# A minibinder against an Agathobaculum lysozyme family protein

The starting design was a 75-residue minibinder that laid two helices and their connecting loop against a lysozyme family protein from Agathobaculum.

Target sequence: KSGGVKVTYKNEISIAENGGWRYNYGNMFYVRLVKQYNGGLSSDIQQRIAAIAQDSQSYGIPAVGGQCERWAEEVYRAAGVQVNNWCCAGRNRVTNVVSTDSSNIPIGAMVYNDPAVYSSGTICGQCHINAGHVGIYIGNGMIISNIGGCATDTLESWTSYYGFGGWGWGGATVN

Starting binder: VINLTPDEAKALVDIYRRLLRAPIPDPEEKRRSIDFTAEIMVERAGRDPDEIRNDDGKPDDEKFEAFLAELEAVQ

Here is the predicted structure of the unmutated complex.
Amino acid sequence: KSGGVKVTYKNEISIAENGGWRYNYGNMFYVRLVKQYNGGLSSDIQQRIAAIAQDSQSYGIPAVGGQCERWAEEVYRAAGVQVNNWCCAGRNRVTNVVSTDSSNIPIGAMVYNDPAVYSSGTICGQCHINAGHVGIYIGNGMIISNIGGCATDTLESWTSYYGFGGWGWGGATVN
Amino acid sequence: VINLTPDEAKALVDIYRRLLRAPIPDPEEKRRSIDFTAEIMVERAGRDPDEIRNDDGKPDDEKFEAFLAELEAVQ
């Protein structure tokens, strides 16, 4: 099955992980591997990110106040995903946002604040912009983020407080 | 040439516009945030940030508005 292609028969971009593998030898279809909308992260990795986010203390990832960005990055690393060290959630957002459409947030995606709605009390010491806030979408309309301890919120509650500044993958790459 | 998907281009325009109206009380912080965001947006598009800079090396709002119009045209 090496070289197999994953194709969804709906909008492949908006539901990149909803398709199965299929391929064709001879007169059968080849199911093209659709570049995943999630920046190349497989659905197994996305689920692992969400699982680790919900149990981050068991993975040795402390929920230190003021470190929402570091926490999200460490969750990704524990899931086996290479991600850059961004100095704050504000820098992460502007650098890595993929979409501001809240209707199809992928499981495991980072979710950012809206600067028109929420400002952190912290100015980033490295890039000198508002540090912002970031969480991880864990599916079923729920987001978890580090607020000096992990807090799980509905998407509606979280975005009411922080705004919805889009989602992305923090610049993550798959190796 | 813009090396961004339509969704990414729209997201960046949205974020920039939201930043402009953000109620940031410190005008120096707001200006730093605007300038920083503009340069990152140009870099994400695969372009040289110098194309939006004045002679003093700081982003020029008029040059950046021209770049924004290119982002808004991405399909």

The binder's first helix followed target residues Val97 to Thr100 and reached the loop carrying Asp114, Pro115 and Ala116. Its second helix lay across a short target helix around Val94 and the loop bearing His128 and Ile129.

All structures and outcomes here were computed, with nothing measured in an experiment. Each variant was built on, and compared with, the baseline, meaning the best design up to that point.

## Around the target's short helix

L19R, in the binder's first helix, gave a predicted loss. Leu19 had rested against target Pro115. The arginine gave up that contact, and both it and binder Arg18 sat near target Arg93, suggesting that a nonpolar contact had been traded for charge repulsion.

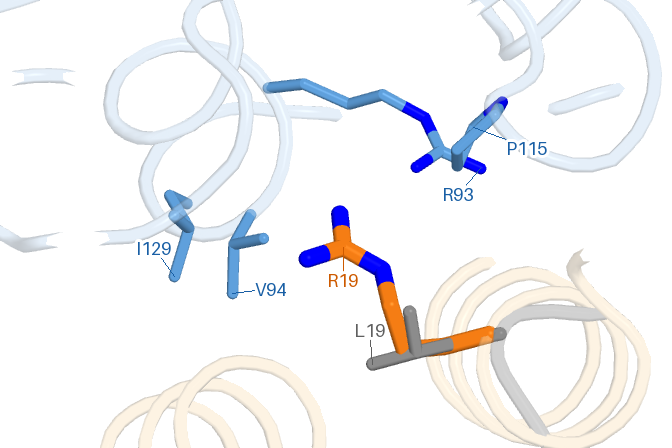
L19R near target Arg93 and Pro115, with the old binder laid onto the new pose; the old side chain is gray, the new one orange and target residues blue. Throughout, dashed lines are the polar contacts of just the one model drawn; the text follows the consensus of the predictions, so the two can differ.

R44Q, in the second helix, was strongly disfavored by the calculation. Arg44 had hydrogen-bonded to the backbone of target Val94, Thr95 and Val97 while lying against Thr95 and Asn96. With glutamine, the binder could not be placed reliably. A shorter, neutral side chain probably cannot replace arginine's spread of hydrogen-bond donors.

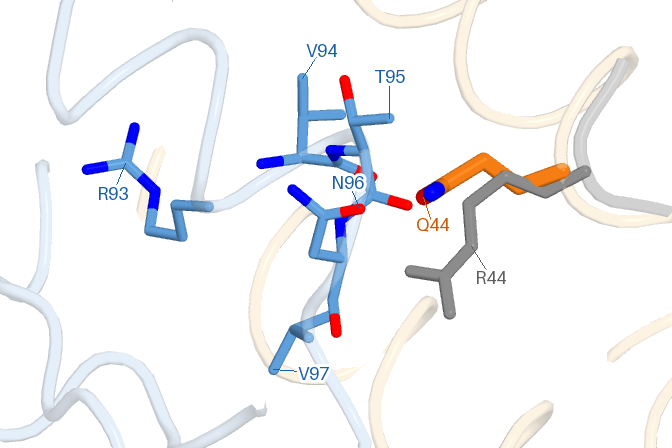
R44Q overlaid on the baseline pose, beside target Arg93 through Val97.

I40L made the binder less likely to bind, by the model. Both side chains touched target Val94 and Thr95 from the second helix, so the local contacts did not explain the loss. Farther off, binder Leu19 lost its contact with target Pro115, so the different branching may have altered how the helices settled.

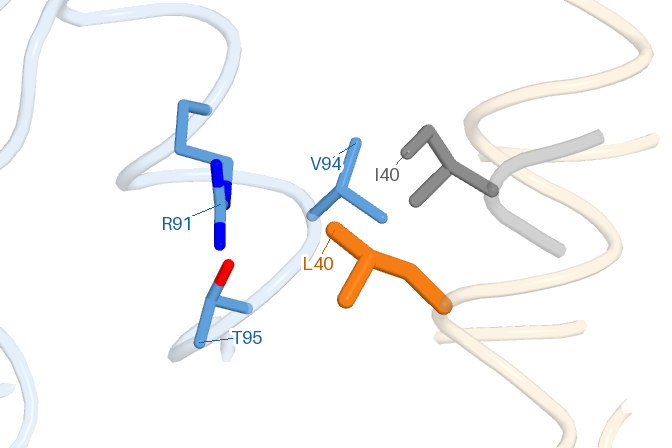
I40L beside target Arg91, Val94 and Thr95.

L12F/I15K/T37M brought a large predicted loss. Binder Leu12 and Ile15 had covered target Val97, Ile15 also met Arg93, and binder Thr37 touched target Val94. No dependable complex emerged. Extra bulk, or a lysine near Arg93, could have been responsible, but the changes were not tested separately.

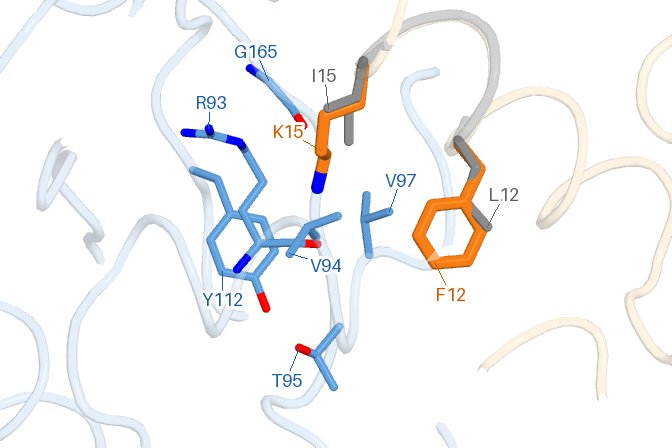
I15K and L12F overlaid on the baseline pose, near target Arg93, Val94 and Val97.

A11R/I15V/L19V was predicted to be very harmful. The original first-helix residues had met target Val97 and Ser99, Arg93 and Val97, and Pro115, respectively. The variant's placement was uncertain; it may have crowded one spot while leaving gaps at the others.

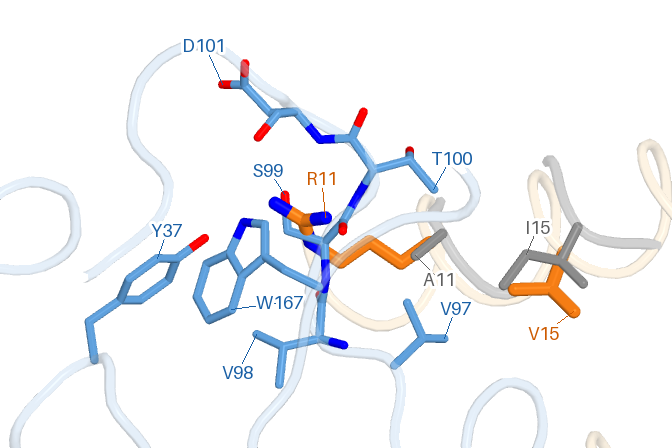
A11R and I15V overlaid on the baseline pose, near target Val97 through Asp101.

For R44A, the predicted effect was strongly negative. Alanine has no side-chain donors to offer the backbone of target Val94, Thr95 and Val97, and the model again found no convincing arrangement. Since this small residue fared poorly too, crowding was an unlikely explanation for the glutamine result.

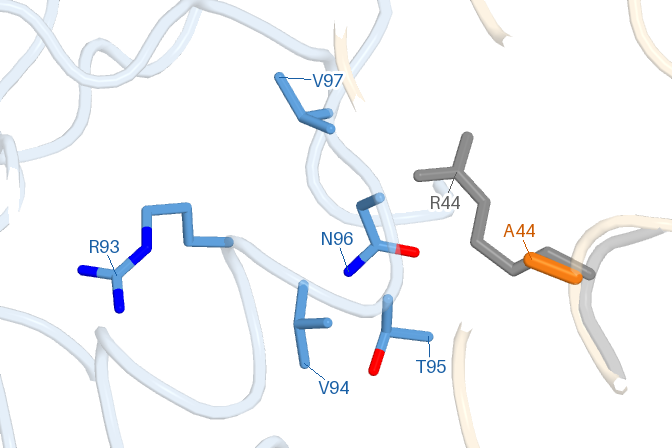
R44A overlaid on the baseline pose, beside target Arg93 through Val97.

## The Ala116 loop and the Val97 stretch

R21K produced a predicted gain and became the baseline. Either side chain, late in the first helix, only grazed target Ala116. The binder shifted, however: its Leu12 reached target Val94, and its Arg18 settled against Pro115 and Ala116 while losing a hydrogen bond to the backbone of target Phe164. The benefit was therefore probably indirect.

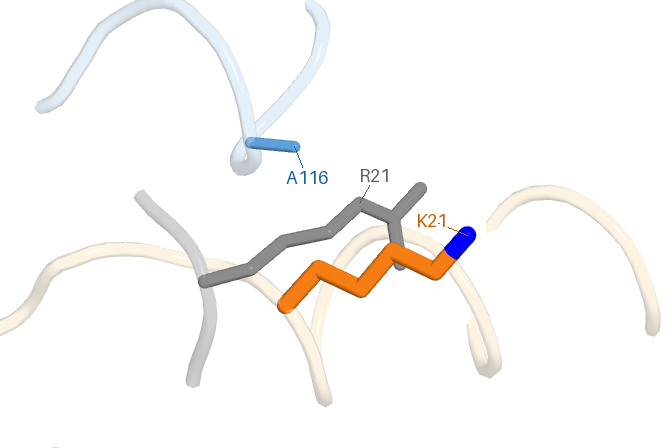
R21K beside target Ala116.

The calculation heavily disfavored D7M/A11V/L19R. Met7 found no consistent partner, and Val11 only brushed the stretch where Ala11 had fitted against target Val97, Ser99 and Thr100. Arg19 kept the contact with target Pro115 but, along with binder Arg18, again approached target Arg93. Repulsion plausibly contributed, though its share was unknown.

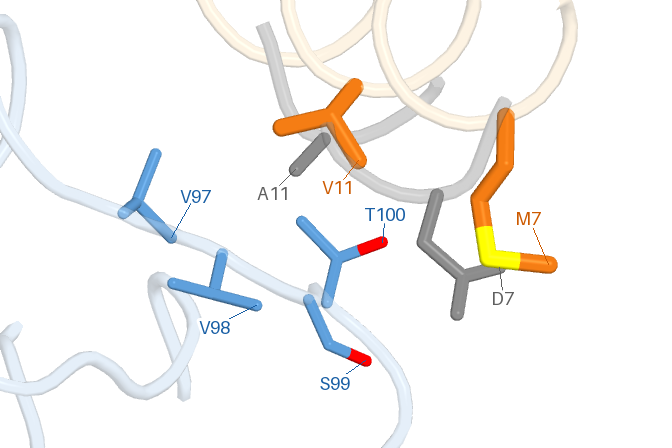
A11V and D7M beside target Val97 through Thr100.

R44L left the binder far less likely to bind, by the model. Leucine could offer nonpolar surface but none of arginine's hydrogen bonds to the target backbone, and no reliable binding mode appeared. Together with glutamine and alanine, it pointed to a need for arginine's reach and donor groups.

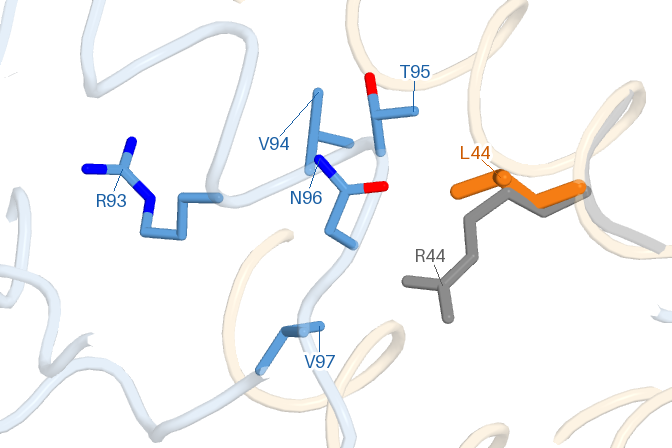
R44L overlaid on the baseline pose, beside target Arg93 through Val97.

A large predicted loss followed A11N/R18F/I40P. The changes enlarged the residue facing target Val97 and Ser99, removed a salt bridge to target Asp114, and put proline, a frequent helix breaker, opposite target Val94 and Thr95. Any of these might explain why the model could not settle on a complex.

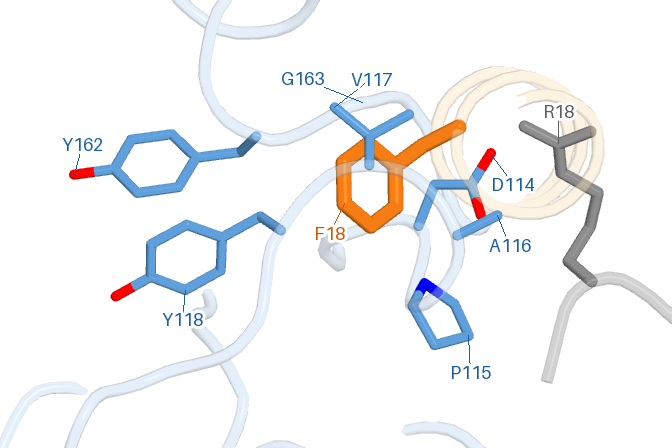
R18F overlaid on the baseline pose, near target Asp114, Pro115 and Ala116.

E8L was predicted to be harmless, but offered no advantage and was not kept. Leucine lay against target Val98 just as glutamate had, suggesting that this first-helix position did not need a charge. As the binder shifted, its Leu12 lost target Val94 and Val97, while its Arg44 added packing against Val97.

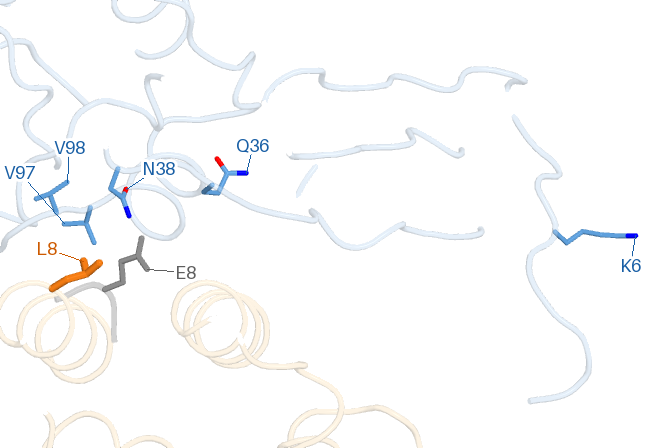
E8L beside target Val97 and Val98.

## The Ile129 loop and the Thr100 edge

D14L/S33Y/F36E was favored by the calculation and carried forward alongside R21K. Leu14 replaced a hydrogen bond to target Thr100 with packing. In the second helix, Tyr33 kept serine's contact with target Ile129, reached Asn130 and hydrogen-bonded to Arg93. Glu36 retained target Ile129 but lost phenylalanine's contacts with Arg91 and Cys127. Tyrosine's longer reach is an appealing explanation, but the binder also moved, and no variant isolated that change.

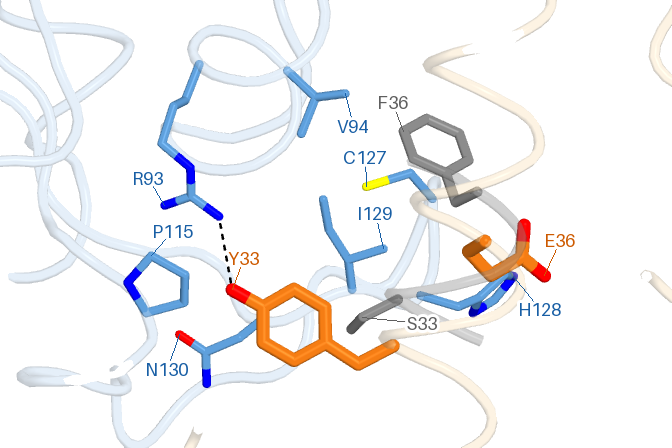
F36E and S33Y among target Arg93, Cys127, Ile129 and Asn130.

A11V alone had a negative predicted effect. Valine touched target Val98 in addition to alanine's partners, Val97 and Ser99. Yet binder Glu8 came off Val98, and binder Leu12 left target Val94 and Val97. The branched side chain may have propped the first helix away, a cost that a new salt bridge from binder Glu36 to target Arg91 apparently did not repay.

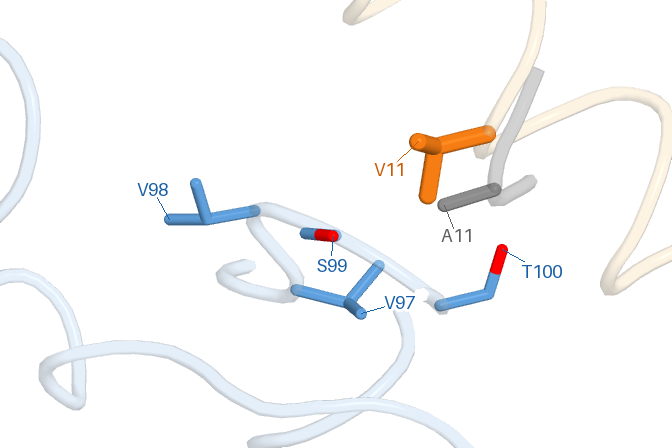
A11V beside target Val97 through Thr100.

## The loops carrying Asp114 and His128

With D7E/R18H/P23Y, the predicted loss was large. Asp7 had only skimmed target Val98, whereas Arg18 had formed the salt bridge to target Asp114 and Pro23 had leaned on Ala116. The variant had no trustworthy placement. Histidine, shorter and mostly neutral, would be a poor substitute in that salt bridge, although the other changes may also have mattered.

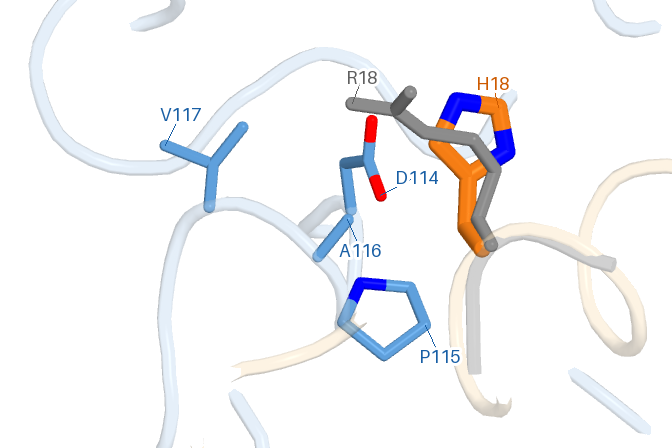
R18H overlaid on the baseline pose, beside target Asp114 through Val117.

A22R, in the binder's connecting loop, left the prediction essentially unchanged and was not adopted. Alanine had hardly reached the target. Arginine lay along target Pro115, Ala116 and Tyr118 and hydrogen-bonded to Ser119 and the backbone of Ala116 and Val117, while binder Pro23 lost Ala116. The contacts did not explain why these additions brought no gain.

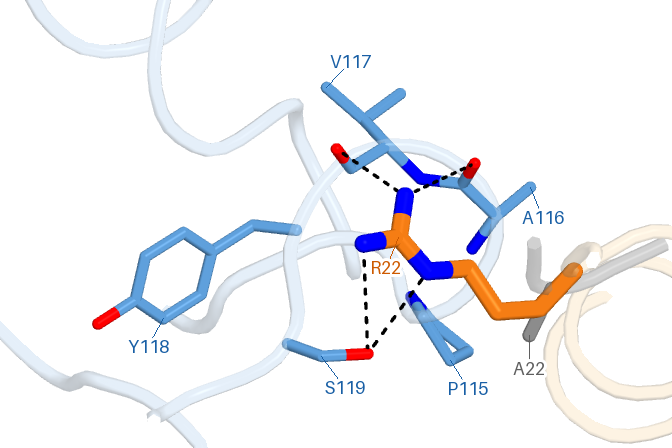
A22R beside target Pro115 through Ser119.

R32K was neutral in the calculation, so the baseline stood. Lysine still rested against target His128 from the second helix but lacked arginine's hydrogen bond to it, which suggested that the bond contributed little.

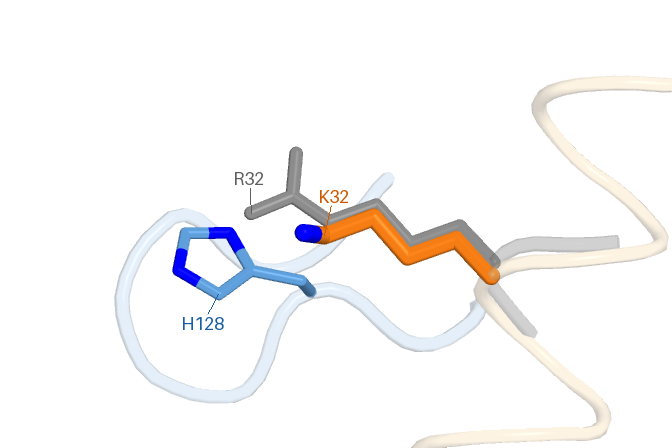
R32K beside target His128.

## The whole interface

The best design combined R21K with D14L/S33Y/F36E, giving a large predicted gain over the start and a confidently modelled interface.

Final binder: VINLTPDEAKALVLIYRRLLKAPIPDPEEKRRYIDETAEIMVERAGRDPDEIRNDDGKPDDEKFEAFLAELEAVQ

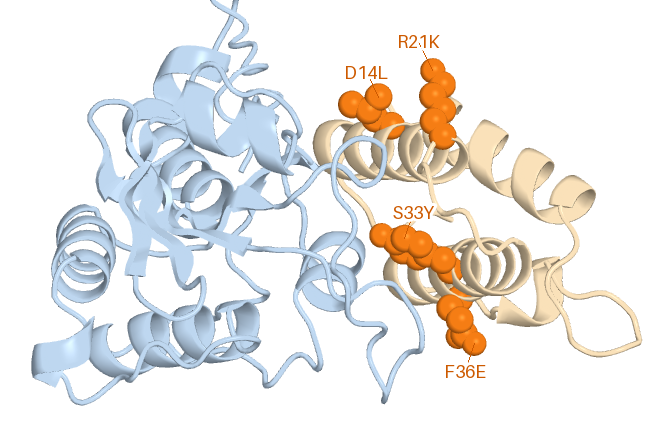
The final complex, with the target pale blue, the binder pale orange and side chains that differ from the start as orange spheres.

The predictions most clearly favored arginine at binder position 44, bonded to the backbone at the end of the target's short helix; glutamine, alanine and leucine were all strongly disfavored. They also supported keeping binder Arg18 opposite target Asp114, although it was only ever replaced alongside other changes.

Between these polar contacts, the model preferred closely fitted nonpolar side chains on the binder: a small Ala11 against target Val97 and Ser99, Ile40 against Val94, Leu19 against Pro115 and, on less direct evidence, Leu12 and Ile15 over Val97. Binder Leu14, Tyr33 and Glu36 were favored as a set, and lysine was preferred to arginine at 21. Positions 8, 22 and 32 each tolerated the one alternative tried.

By these predictions, a binder should avoid extra bulk at position 11 and a positive charge at 19, near target Arg93. Even a mild swap such as leucine for isoleucine at 40 carried a predicted cost.